The target is Gp107.

Target sequence: MLLLLLSHFVGDYTFQTEYMALNKGKDNYILAAHVATWTYVIYMMAHFLGLHVSEELLVFVLFIPHYVMDYIKARNNLWCKKVSPKLALTIDQSFHFLQIIVFYMIAR

Starting binder sequence: GEEEEEEEEAEERLDQQEFQYDIAELLYKAARKQLKKEKKEAKESGDKEALKKVRKALKMAVFLFALVVLGFVRNAQYIEEEKEEIEEQ

Computed backbone of the complex, before any changes:
Amino acid sequence: MLLLLLSHFVGDYTFQTEYMALNKGKDNYILAAHVATWTYVIYMMAHFLGLHVSEELLVFVLFIPHYVMDYIKARNNLWCKKVSPKLALTIDQSFHFLQIIVFYMIAR
Amino acid sequence: GEEEEEEEEAEERLDQQEFQYDIAELLYKAARKQLKKEKKEAKESGDKEALKKVRKALKMAVFLFALVVLGFVRNAQYIEEEKEEIEEQ
């Protein structure tokens, strides 16, 4: 599990350029590319660990919830503006950690 | 003004980059500590397959964290370049 959580940062942080981060709220193709990259990184780490991964897990536990969360964060004028930027980041990252925990518990 | 707000946003993005890096470093250190413990246990048990798996996992942990470091350096450079462009206006 720790390697899965570390690989989250590879997919969500390392493979997200600042250009992508600034434009994914304006362009759903850029957002989809980012989320697909993150999902693939998690999948590759799960494969390295010998986990049993289904397409349904990738789509419904990883891709769609991450896409929706990033979409809301990028375009949300209410909750992002009402909390500090660091708290907003913490909430977003905690959600993605929860996704990975659920994914691991199902795939193990 | 607008320029000061853009610089504050850039500085906040850099602070968020550092926050994410710090969390990733904590995860790396935790993973390395756990894997070193498992390596010791595999050596004591004489389980050569477990030892082989732990050594591969240690290499993977280093590789993942190296990618995190590269991402941090790239993103920090990008933000600093953006701030310089704002200041030149």

Nothing here is measured: the structures and all effects on binding are computed predictions.

## Round 1

What does A31F+Q34L+A61Y do to the starting binder?

It scores far below the start and is discarded. Binder Ala31 originally rests against target Leu2, while Gln34 and Ala61 skim the same target helix. The mutant cannot be placed reliably, so crowding by the new rings is only a guess.

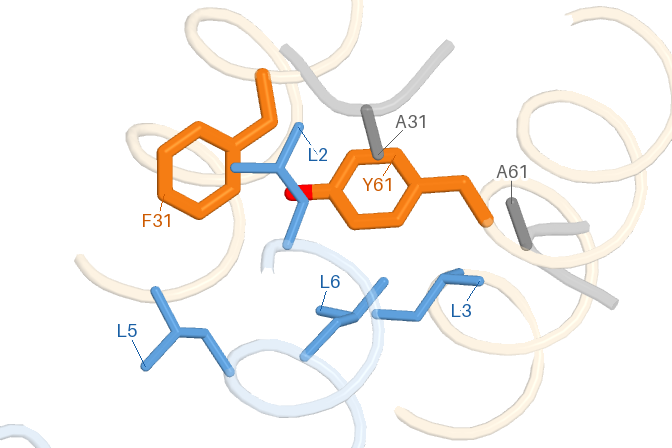
A61Y and A31F near target Leu2, Leu3 and Leu6, with old side chains gray, new ones orange and target residues blue. Only one of the repeated predictions is pictured each time, with dashes for its possible hydrogen bonds; the discussion ignores those that don't recur across predictions.

## Round 2

How does Q20T+G71K compare with the start?

Predicted affinity is higher, making this the parent sequence. On the binder's first helix, Thr20 keeps target Tyr13 and trades Leu89 for Phe9. On the second, Lys71 supplies the reach glycine lacks, lying against target Tyr13 and Thr14 and hydrogen-bonding to the Tyr13 and Gln16 backbone. Either mutation could outweigh the contacts lost elsewhere.

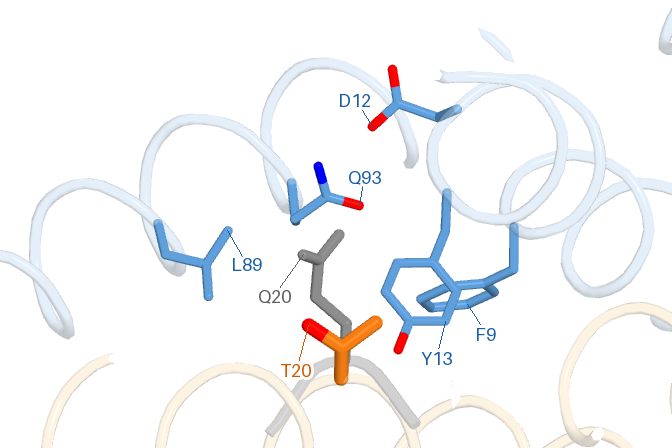
Q20T beside target Phe9, Tyr13 and Leu89.

## Round 3

Does E12W+L64F+F72Y help or hurt?

The set is predicted to be harmful and is dropped. Binder Phe64 retains leucine's contacts with target Leu6, Ser7, Val10 and Met45, adding Val41 and Met44. Trp12 meets target Pro85, and Tyr72 stays peripheral. Binder Asp15, however, loses its salt bridge to target Lys86, a possible cost.

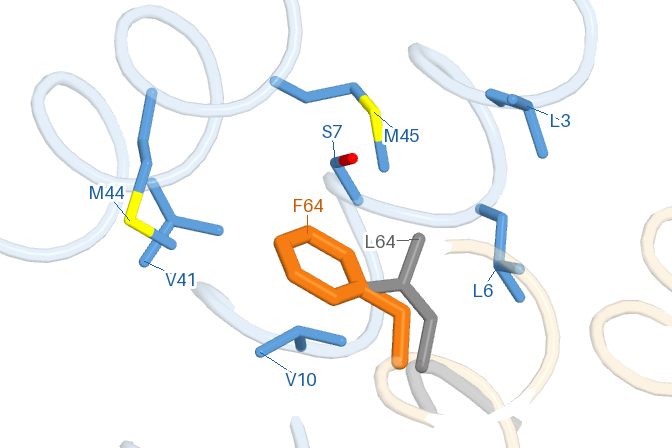
L64F among target Leu6, Val10, Val41, Met44 and Met45.

## Round 4

What follows from L64T+K71L?

The mutant is predicted to bind far worse, so the parent stays. No dependable structure emerges. Threonine may underfill binder Leu64's largely hydrophobic site, and leucine cannot make Lys71's side-chain hydrogen bonds.

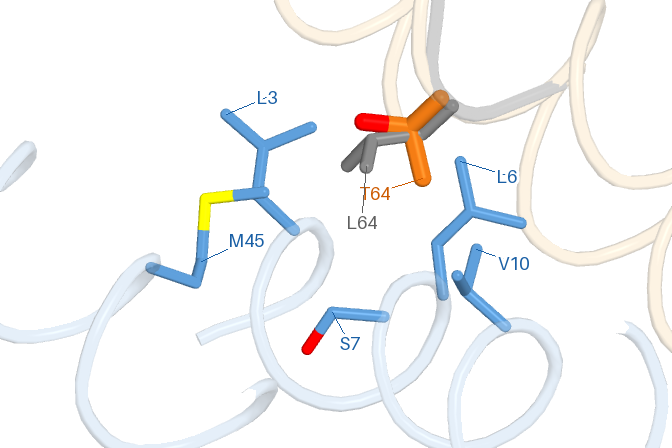
L64T near target Leu6, Val10 and Met45.

## Round 5

Where does F19E+T20F+A30K land?

It scores below the parent and is set aside. Glu19 forms a salt bridge with target Lys86, but binder Asp15 loses its own. Phe20 extends to target Leu89 and Gln93, while Lys30 remains marginal. Binder Lys71 also loses its bond to target Tyr13, so losses may outweigh gains.

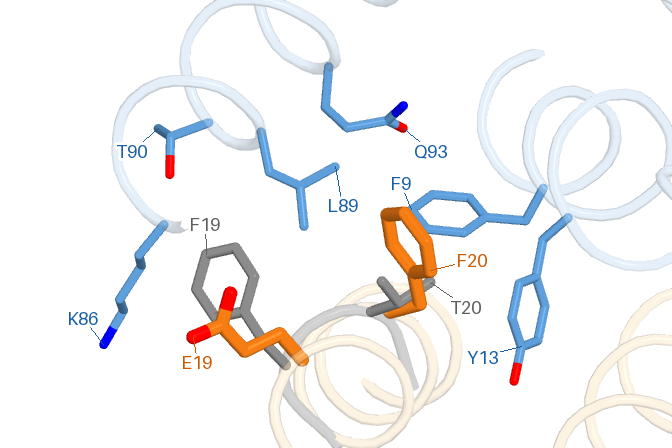
T20F and F19E with target Phe9, Tyr13, Lys86 and Leu89.

## Round 6

What is the effect of Q17H+A57N?

The pair is predicted to be beneficial and joins the parent sequence. His17 preserves glutamine's hydrogen bond and packing with target Tyr13, and Asn57 settles against target Leu3, which alanine only grazes. Target Tyr13 gains a hydrogen bond with binder Asn75 and loses that with Lys71. Neither mutation can be credited alone.

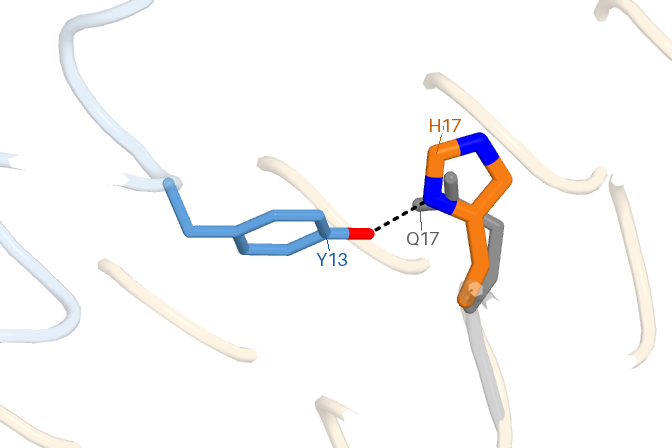
Q17H beside target Tyr13.

## Round 7

How does E12Y+F65Y+V68L fare?

Predicted affinity is much lower, and the parent stands. Tyr12 meets target Pro85, Tyr65 finds no lasting partner, and Leu68 shifts from target Tyr13 to Val10. Neighboring binder Leu67 loses both Val10 and its backbone hydrogen bond to target Thr14, suggesting that the longer side chain displaces the second helix.

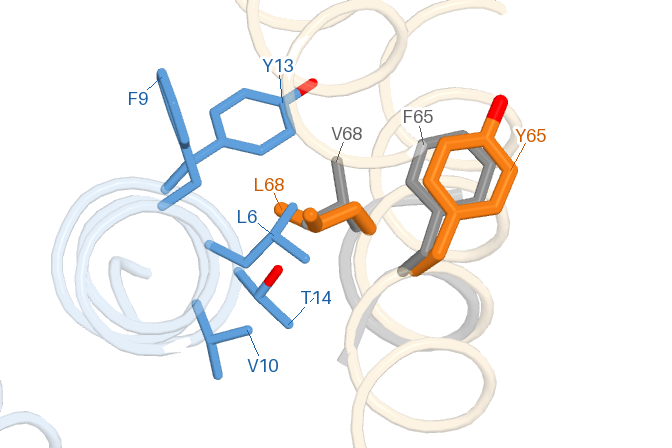
V68L and F65Y near target Phe9, Val10 and Tyr13.

## Round 8

What happens with L27R+R74H?

This pair is predicted to be deleterious and is not kept. Binder Leu27 nestles among target Leu5, Phe9 and Phe97; arginine bonds to the Leu5 backbone but gives up Phe97, and its charge probably suits this oily patch poorly. His74 forfeits Arg74's salt bridge to target Glu18.

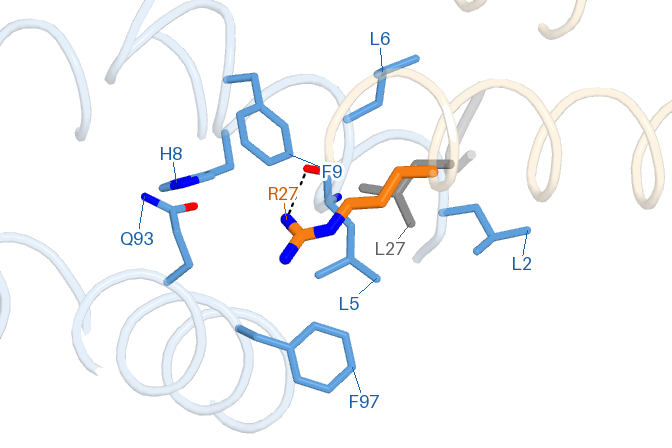
L27R among target Leu5, Phe9 and Phe97.

## Round 9

How does the binder respond to T20Y+A61W?

It scores far below the parent, which is retained. Tyr20 adds target Leu89 and Gln93, and Trp61 spreads over target Leu2, Leu3 and Leu6. Yet binder Tyr28, Val68 and Arg74 lose target Leu6, Phe9 and Glu18 respectively, as though the large rings prop the interface open.

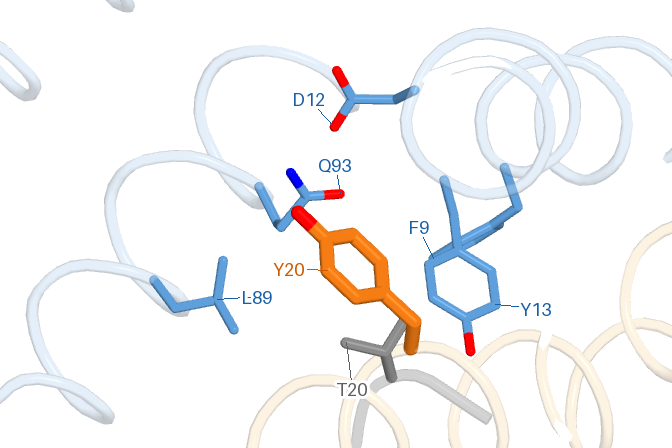
T20Y with target Phe9, Tyr13, Leu89 and Gln93.

## Round 10

Which way does A24I+Y28F move the prediction?

The mutant is predicted to bind worse and is abandoned. Phe28 keeps target Leu6, and Ile24 adds target Tyr13 to its Phe9 contact. Binder Thr20 and Val68 lose Phe9, and Leu27 loses target Phe97, so isoleucine may crowd its neighbors.

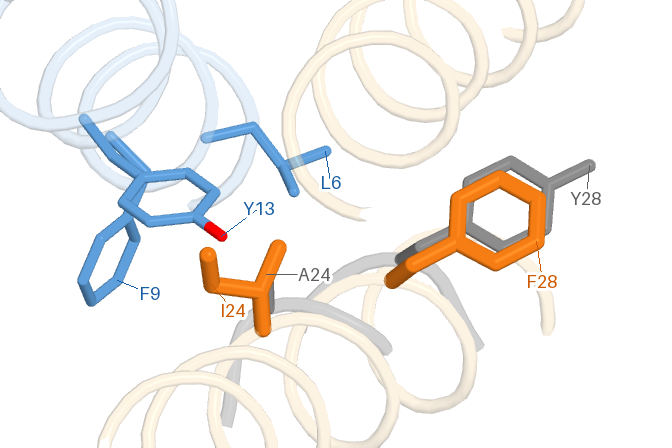
A24I and Y28F against target Leu6, Phe9 and Tyr13.

## Round 11

What comes of Q16L+R74H?

The pair is predicted to be neutral, leaving the parent unchanged. Leu16 lies against target Pro85 and Lys86, where glutamine makes little contact, while His74 again loses the bridge to target Glu18. A gain and a loss may cancel, or both may matter little.

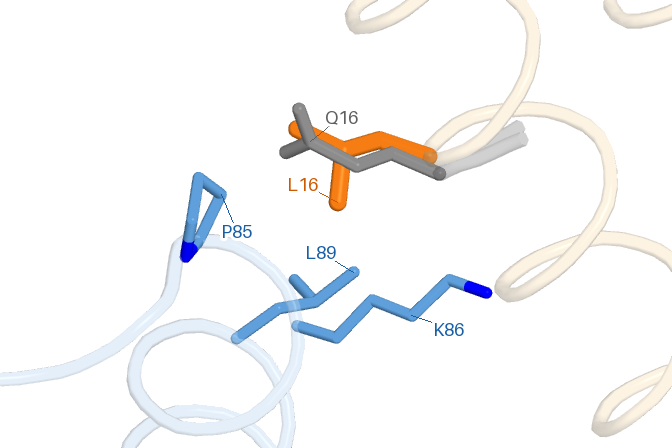
Q16L near target Pro85, Lys86 and Leu89.

## Round 12

What about Q16L+K56R+Y78R?

This combination scores above the parent and replaces it. Leu16 covers target Pro85, Lys86 and Leu89. Arg56 keeps lysine's contact with target Phe48 and adds a hydrogen bond to its backbone. Arg78 replaces an unengaged tyrosine and pairs with the negative charge of target Glu18. Each could contribute.

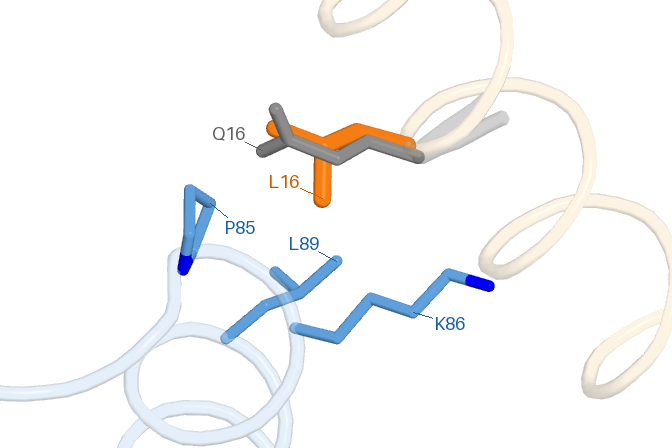
Q16L alongside target Pro85, Lys86 and Leu89.

## Round 13

How does A30R+M60L+A61R perform?

Predicted affinity is about the same, and the mutations are not adopted. Arg30 hardly reaches target Leu2, Leu60 keeps target Met45 but loses Phe48, and Arg61 gains target Leu3. These and nearby shifts appear to balance.

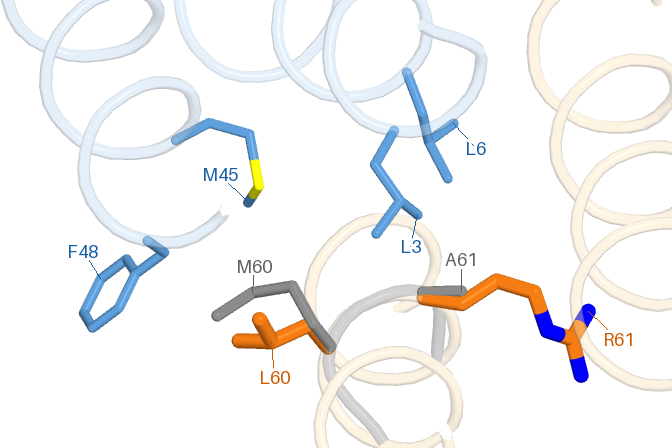
M60L and A61R near target Leu3, Met45 and Phe48.

## Round 14

What does F19Q+K39L do?

It is predicted to be harmless but no improvement, so the parent stays. Gln19 keeps target Leu89 and hydrogen-bonds to target Thr90 and the Lys86 backbone, perhaps offsetting the loss of binder Asp15's salt bridge. Binder position 39 has no consistent contact in either form.

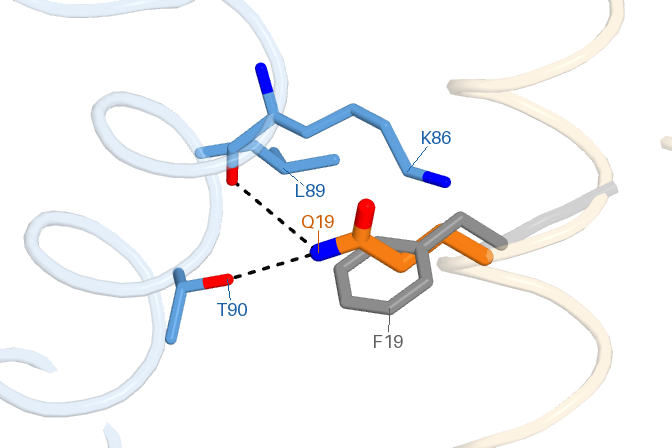
F19Q beside target Lys86, Leu89 and Thr90.

## Round 15

Where does E12I+V68Q rank?

It scores below the parent and is dropped. Ile12 touches target Pro85, as glutamate does. Gln68 hydrogen-bonds to target Thr14 and the Phe9 backbone but leaves Tyr13, and binder Leu67 loses its bond to Thr14. The polar contacts may not repay the lost valine packing.

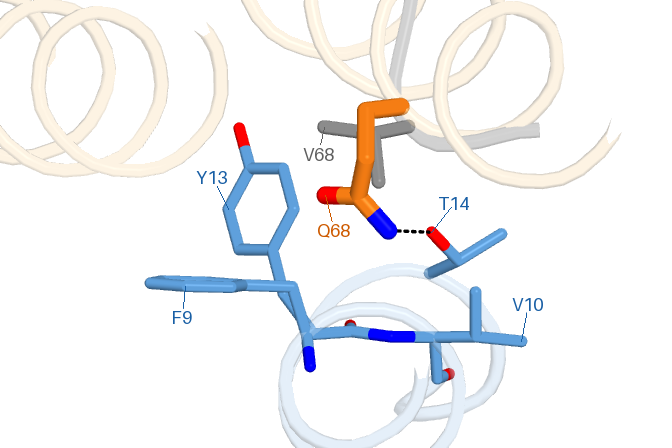
V68Q among target Phe9, Tyr13 and Thr14.

## Round 16

What results from L27F+Y28Q+L64R?

Predicted affinity is far lower, and the parent is kept. In the parent, all three positions touch the target's hydrophobic first helix. The mutant has no trustworthy placement to explain the result, though burying a charge at binder position 64 is a plausible cause.

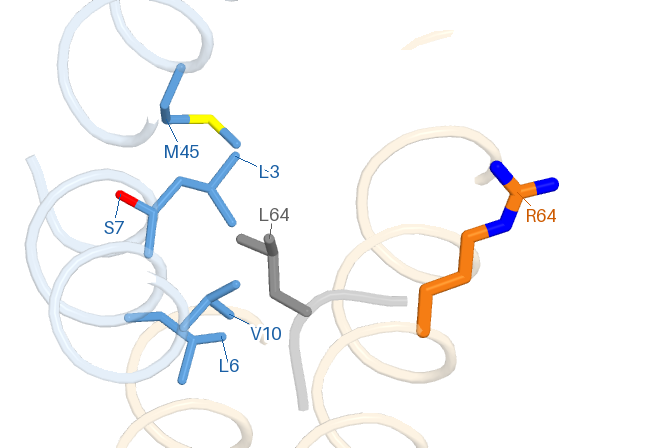
L64R overlaid on the parent's pose, near target Leu6, Val10 and Met45.

## What the predictions favor

The best design comes from round 12, carries Q16L+Q17H+Q20T+K56R+A57N+G71K+Y78R, and is predicted to bind far better than the start, with a confidently modelled interface.

Final sequence: GEEEEEEEEAEERLDLHEFTYDIAELLYKAARKQLKKEKKEAKESGDKEALKKVRRNLKMAVFLFALVVLKFVRNAQRIEEEKEEIEEQ

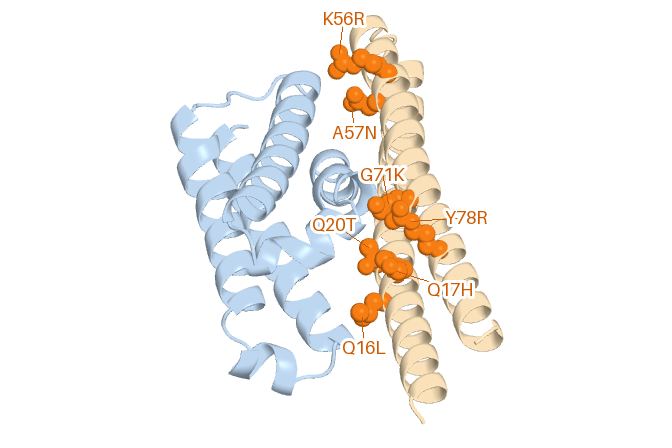
The final complex, with the target pale blue, the binder pale orange and side chains that differ from the start as orange spheres.

Because mutations always come in groups, preferences at single positions are inferences. The predictions favor a closely fitted, mostly hydrophobic binder core: compact Thr20, Ala24 and Val68 around target Phe9 and Tyr13, Leu27 by target Phe97, and Leu64 by target Val10 and Met45.

Around this core they favor nonpolar Leu16 near target Pro85, Asn57 against target Leu3, and hydrogen-bonding His17 at target Tyr13. Long, positively charged Arg56, Lys71 and Arg78 suit the target's backbone and Glu18.

They disfavor combinations that put aromatic rings at binder positions 20 or 61, enlarge Ala24, or replace Leu27, Leu64 or Val68, even when the new side chain gains contacts.